Student: The target is a SnoaL-like domain-containing protein: MREKDLDKWVGRYRRAWETNDPKDIAALWTEDAVFYRRPDEEPVHGRDEIVRAWLEVADAAGETTFEYEVLGFGDGVGFVRGWTTYLTNPPTEFSNLWVVRLDRSGRAHEFTEWWMQAP

The starting design is a 66-residue minibinder: SDDEAAFRELNRLRREGDIERIRALLEQMRRRYGDPDDDISRYYLPNKHGDPVPFTYRDLLAKFLR

This is the structural model for those sequences.
Amino acid sequence: MREKDLDKWVGRYRRAWETNDPKDIAALWTEDAVFYRRPDEEPVHGRDEIVRAWLEVADAAGETTFEYEVLGFGDGVGFVRGWTTYLTNPPTEFSNLWVVRLDRSGRAHEFTEWWMQAP
Amino acid sequence: SDDEAAFRELNRLRREGDIERIRALLEQMRRRYGDPDDDISRYYLPNKHGDPVPFTYRDLLAKFLR
């Protein structure tokens, strides 16, 4: 597994974010994946529940922008620095840290997000 | 909150393509605050990790009825 495999996963995440298609969302995850929306909260367990939770609060196409930088990848664990902007008036900006654990198929079996709203 | 519950229902209705119900629910949300200006009102609604985003009513119209 290499850094380019993390870039591919992030690319699929961006597509799922834009489409909100359940198949695109599901393709990101292993069946028993664990999604920590915040590191200190109860995670969402399982691919089916992740799809459901995602769709409850889905961002619409064109509502956000997302820029990122891969900070590192090793032993299936990736670190992504991100910048998310909601196109509200005025814009609402977040900085992101993603920690993602990929399996050999390139699906995440664990994903943790840190989000901080920019001043 | 009533706004957060409405927001989750709006997302469900959007997936179902129920434009009539979406419009009705958005109007209900607006009326709750005395029909404020579309660009001044703020609806603090959760994103994917639960952080409130301050949408105007015009933002919500664009999000659900574009």

How does it sit on the target?

Tutor: Its first helix lies against target L55, E56 and V57. A hairpin, roughly binder residues 46 to 55, reaches among the target's aromatic Y13, W17, Y86, F94 and W115, and its third helix meets target E63 and T88. These structures and all the binding changes are computed predictions, not observations.

Student: In the binder, R8 grazes target E56 and V57, while H49 in the hairpin loop packs and hydrogen-bonds with target W115. Should I prioritize R8H/H49D?

Tutor: No, predicted binding falls, and the mutant has no reliable pose. A carboxylate may suit those aromatic surroundings poorly, but either mutation could be responsible.

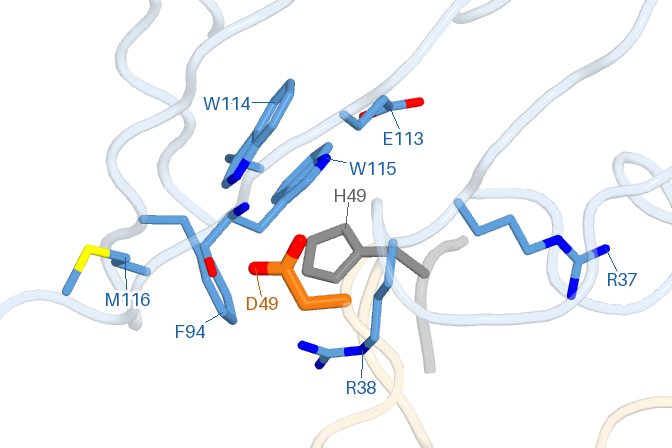
H49D laid onto the starting pose near target E113 and W115, with the old side chain gray, the new one orange and target residues blue. Here and below, any dashes link polar atoms that lie close in one sampled model; some don't hold up in repeat predictions, and the text doesn't count them.

Student: Binder F7, in the first helix, rests on target V57 beside that lightly touching R8. Is binding diminished in F7Y/R8K?

Tutor: No, it is predicted to be enhanced, so this becomes the parent, the design that further mutations build on. Y7 stays on target V57, and K8 packs against E56 and V57. That closer fit may help, though the two effects aren't separated.

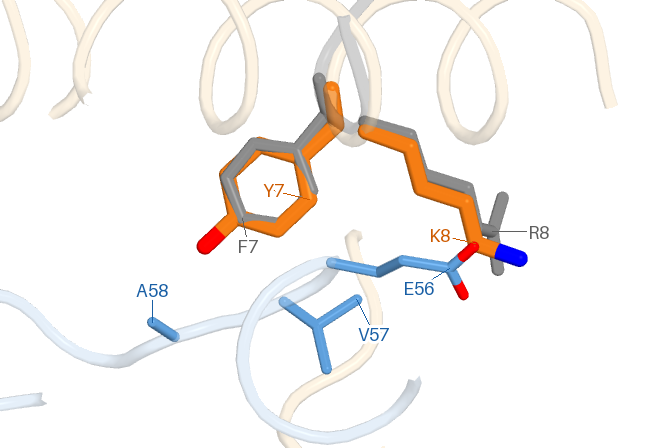
F7Y/R8K beside target E56, V57 and A58.

Student: K63, in the binder's third helix, salt-bridges target E63, touches A60 and hydrogen-bonds to the A58 backbone. Does K63W weaken or strengthen the grip?

Tutor: It greatly weakens the predicted grip, leaving no dependable pose. Tryptophan is bulky and uncharged, so it probably cannot replace an amine serving both a carboxylate and the backbone.

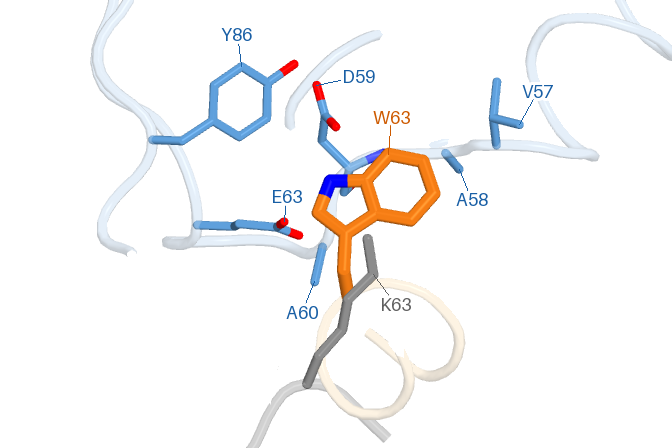
K63W laid onto the parent's pose near target A58, A60 and E63.

Student: Binder K8 lies against target E56 and V57, and N47, on the first strand, packs and hydrogen-bonds with target Y86. Is K8H/N47W worth prioritizing?

Tutor: No, computed binding drops sharply, and the binder's placement is uncertain. Tryptophan may crowd a site suited to a small amide, but the histidine could also account for the loss.

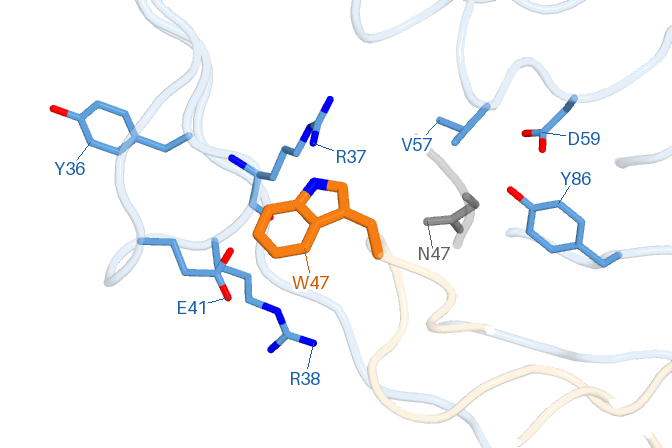
N47W overlaid on the parent's pose near target R37, D59 and Y86.

Student: Y7F/K8H changes both of those helix neighbors on target V57. Is binding diminished?

Tutor: Yes, in the prediction. F7 has no persistent target contact, and H8 touches only target E56. Losing hold of V57 is a plausible cause.

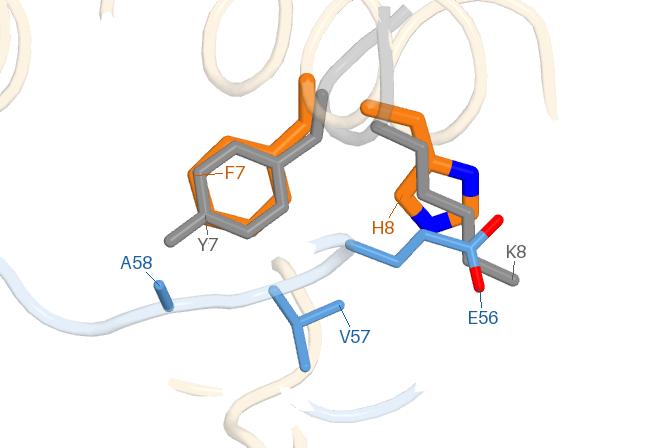
Y7F/K8H next to target E56, V57 and A58.

Student: A turn along from K8, binder N11 packs against target E56 and hydrogen-bonds to its backbone. Does K8R/N11L loosen or tighten the grip?

Tutor: The modelled grip is far looser, with no convincing pose. Leucine's side chain cannot make that hydrogen bond, which may be the cost, although position 8 changes too.

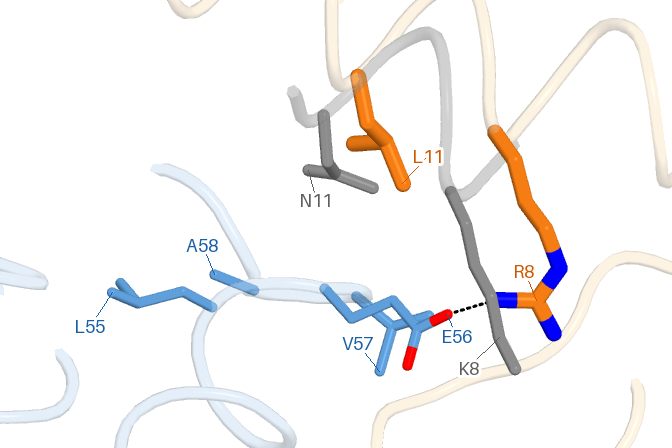
K8R/N11L by target L55, E56 and V57.

Student: Should I prioritize K8H alone, replacing just the lysine on target E56 and V57?

Tutor: No, expected binding falls steeply, and no clear pose emerges. The shorter, mostly neutral histidine may fit poorly beside an acid. The contacts don't explain why the loss is milder alongside Y7F.

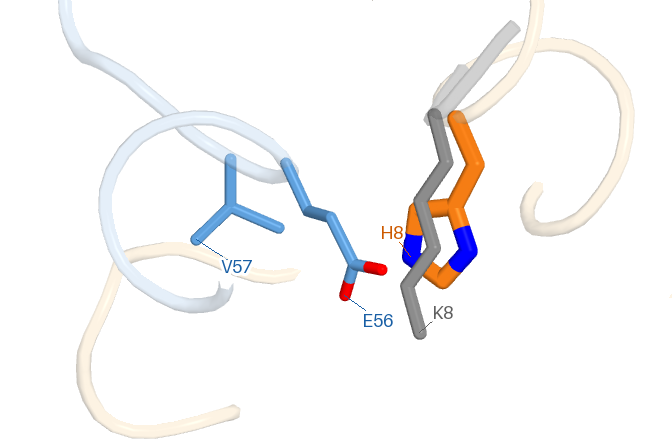
K8H with target E56 and V57.

Student: Binder K8 and N11 both contact target E56. Does K8R/N11E diminish binding?

Tutor: Yes, severely, by the prediction, and the pose is unresolved. Glutamate lacks asparagine's hydrogen-bond donor and might repel target E56, though again K8R comes with it.

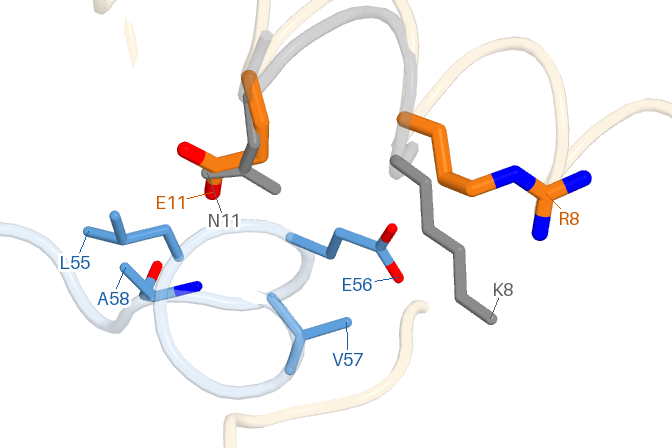
K8R/N11E alongside target L55, E56 and V57.

Student: V53, on the binder's second strand, nestles against target Y86 and F94. Binder D59, in the third helix, touches target T88 and hydrogen-bonds to the N89 backbone. Does V53Y/D59L weaken or strengthen the hold?

Tutor: The computed hold is much weaker, without a trustworthy pose. Tyrosine may be too large for valine's place, and leucine gives up a polar contact. Either could be enough.

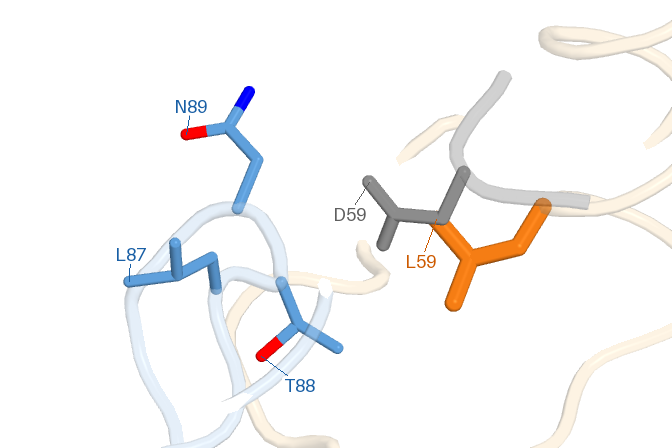
D59L laid onto the parent's pose beside target L87, T88 and N89.

Student: Binder R14, in the first helix, brushes target A58 and A60. D51, on the second strand, packs against target F94 and W115 and hydrogen-bonds to the latter. Should R14E/D51N be a priority?

Tutor: Yes, predicted binding rises, making this the parent. E14 has no lasting contact, N51 keeps the packing without the hydrogen bond, and binder H49 gains target W17. A neutral amide may sit more comfortably than an acid among aromatic rings and near target E113.

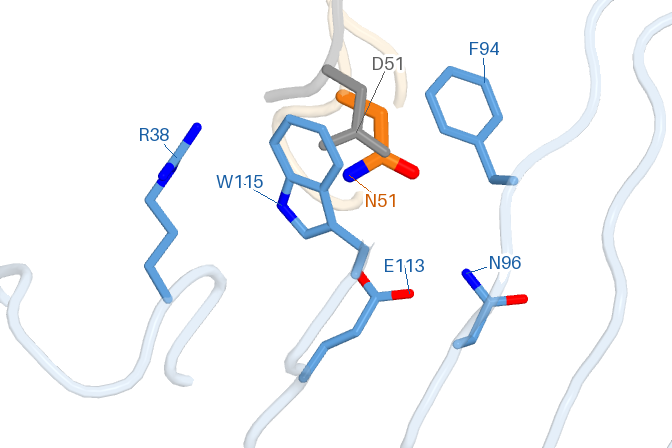
D51N among target F94, E113 and W115.

Student: Binder H49 now hydrogen-bonds to target Y13 and also touches W17, F35 and E113, while V53 remains on target Y86 and F94. Is binding diminished in H49N/V53F?

Tutor: Yes, a large loss is predicted, with no settled pose. Asparagine may underfill the histidine's site, or phenylalanine may overfill the valine's.

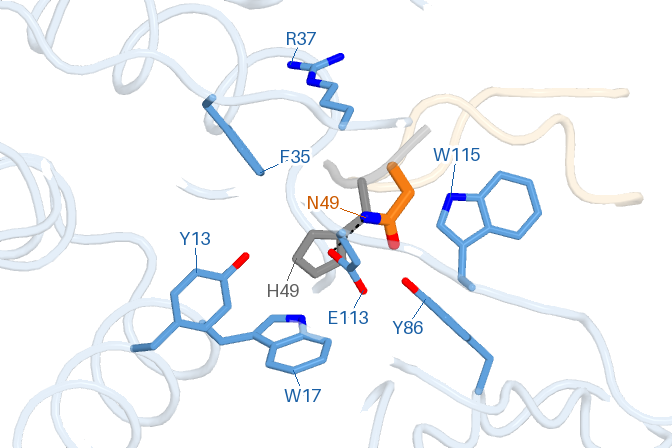
H49N among target Y13, W17, F35 and E113.

Student: Further along the second strand, binder P54 rests on target T92, and F55 on target E63 and T88. What does P54V/F55V do to the grip?

Tutor: It is expected to weaken it greatly, and the binder can't be placed with confidence. Losing proline's rigidity, phenylalanine's broad surface, or both could explain that.

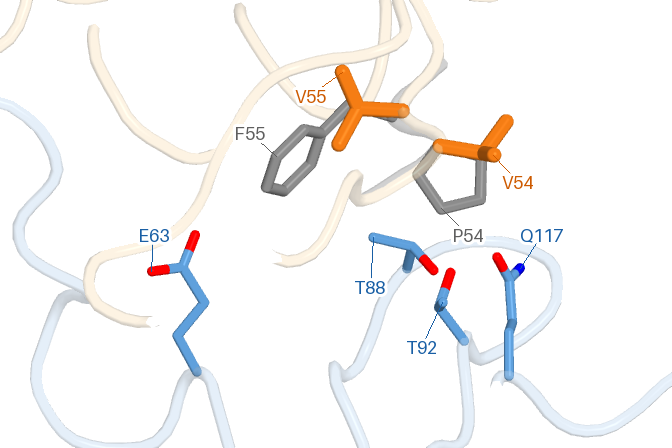
P54V/F55V near target E63, T88 and T92.

Student: In this parent, binder K8 also salt-bridges target E56, and N51 lies on target F94 and W115. Should I prioritize K8R/N51P?

Tutor: No, modelled binding falls a long way, leaving no credible pose. Proline restricts the backbone and removes its NH, so it may distort the hairpin, though its effect isn't isolated.

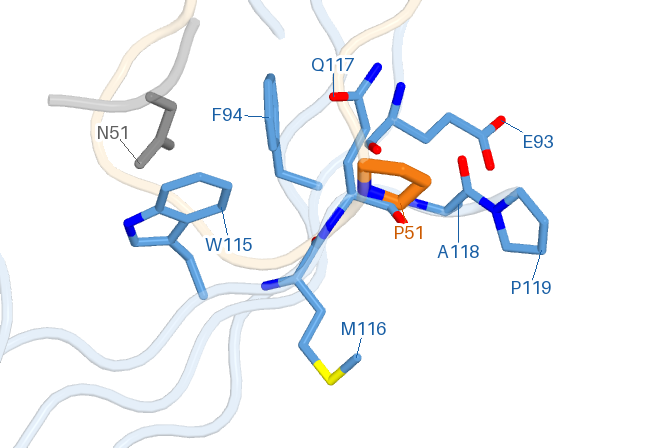
N51P overlaid on the parent's pose by target F94 and W115.

Student: K48, in the binder's hairpin loop, packs against target Y13, W17 and W54, salt-bridges target D59, and hydrogen-bonds through its own backbone to target R37. With the lysine on target E56 changed too, does K8R/K48P diminish binding?

Tutor: Yes, predicted binding is diminished. R8 keeps the salt bridge, but P48 touches only target W54, V57 and A58. Binder P46 gains target V57, while H49 loses target F35. The loss of K48's reach and charge seems the likelier cause.

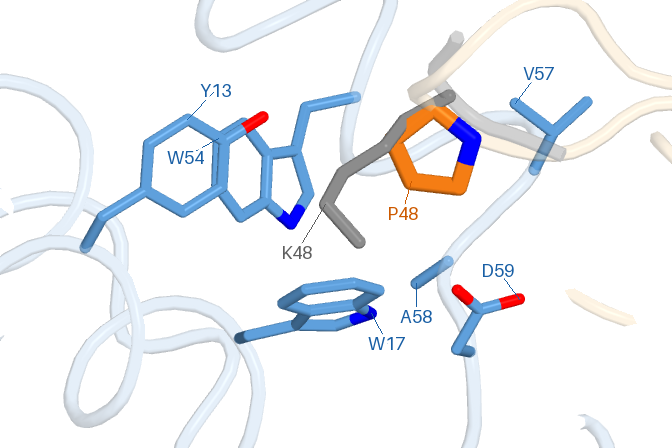
K48P amid target Y13, W17, W54 and D59.

Student: Y7F/K8I alters the binder's ring on target V57 and its lysine paired with target E56. Is the grip weaker or stronger?

Tutor: Neither, the computed grip is essentially unchanged, and the parent stays. F7 packs against target V57 and I8 against E56, while binder F55 loses target E63. The salt bridge at position 8 therefore looks dispensable, at least alongside F7.

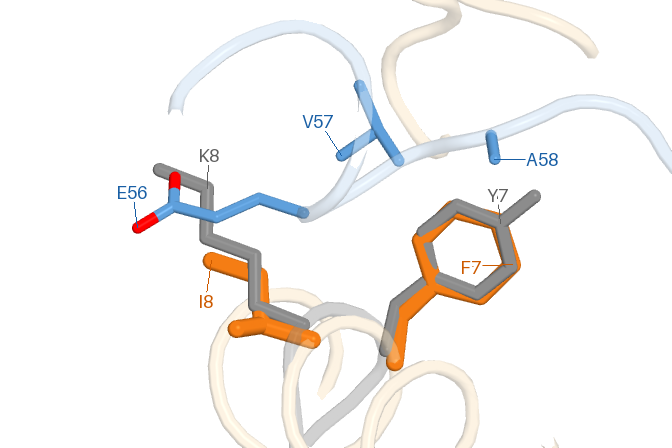
Y7F/K8I beside target E56, V57 and A58.

Student: Should I prioritize F55N, which replaces only the ring lying on target E63 and T88?

Tutor: No, predicted binding drops heavily, and the pose is uncertain. A small polar amide probably cannot cover the threonine's methyl group and the glutamate's carbon chain as the ring does.

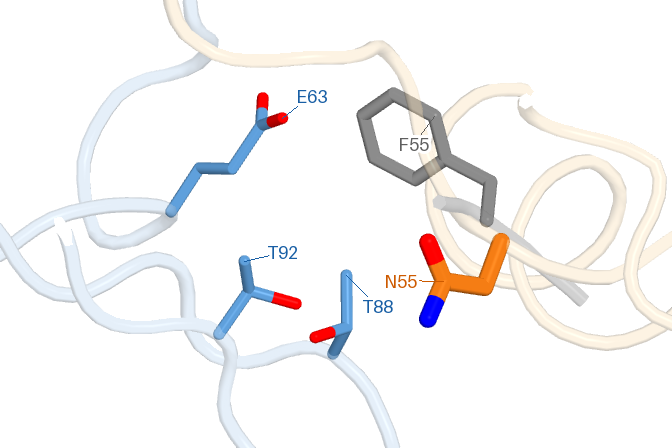
F55N laid onto the parent's pose near target E63, T88 and T92.

Student: Binder N47 still hydrogen-bonds to target Y86. Is binding diminished in N47T?

Tutor: Yes, the predicted loss is large, with no reliable placement. Threonine is polar too, but shorter and branched near the backbone, so the contact probably depends on reach and geometry.

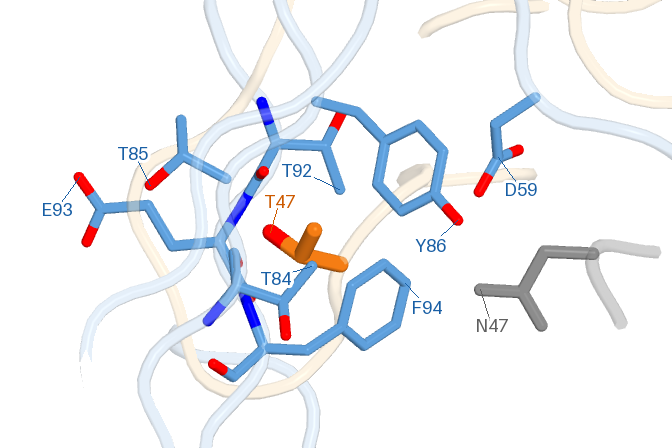
N47T overlaid on the parent's pose by target D59, Y86 and F94.

Student: Binder E14 holds nothing on the target consistently. Does E14R weaken or strengthen the grip?

Tutor: It strengthens the predicted grip and is kept. R14 only skims target A60, but binder N51 gains a hydrogen bond to target E113, and K63 regains target A60. A positive charge may suit this acidic stretch of the target. The mutant also differs from the F7Y/R8K parent only by D51N, so that mutation is favorable in its own right.

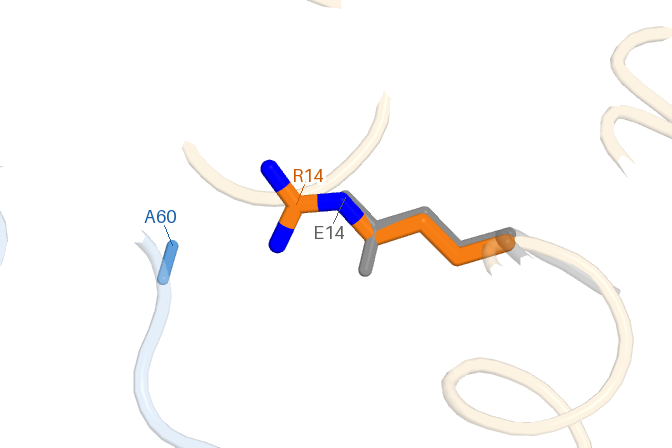
E14R near target A60.

Student: Which design is best overall?

Tutor: That one, carrying F7Y/R8K/D51N. It has a confidently modelled interface and is predicted to bind far better than the start: SDDEAAYKELNRLRREGDIERIRALLEQMRRRYGDPDDDISRYYLPNKHGNPVPFTYRDLLAKFLR

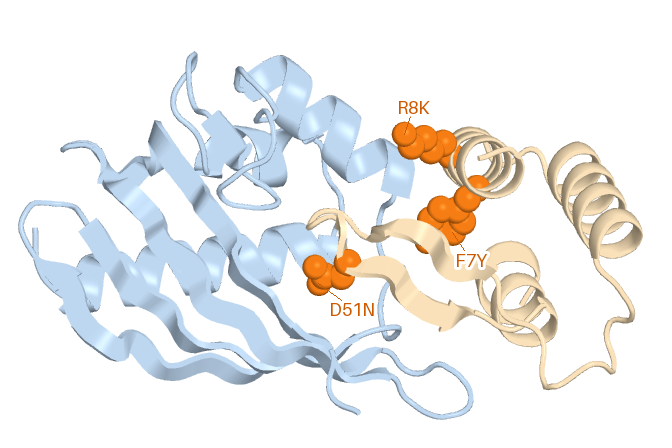
The final complex, with the target pale blue, the binder pale orange and the side chains that differ from the start as orange spheres.

Student: So what does this target want from a binder?

Tutor: The predictions favor a hairpin fitted closely to its aromatic residues. That means binder N47's amide on target Y86, a long, charged K48 and the H49 ring against target Y13 and W17, and a neutral N51 by target F94, W115 and E113. Compact V53 and P54 and aromatic F55 continue the binder's packing.

On the flanks, they favor binder K63's amine at target E63, binder D59 bonding to target N89, and a first helix along target L55 to V57. That helix does best with an aromatic ring at 7, lysine at 8 (or isoleucine alongside F7), a hydrogen-bond donor at 11 and arginine over glutamate at 14.

The clearest things to avoid are K8H, N47T, F55N and K63W, each predicted to be very costly alone. Proline at 48 or 51, large rings at 53, and replacements at binder positions 11, 49, 54 and 59 also look unfavorable, but that evidence comes only from paired mutations.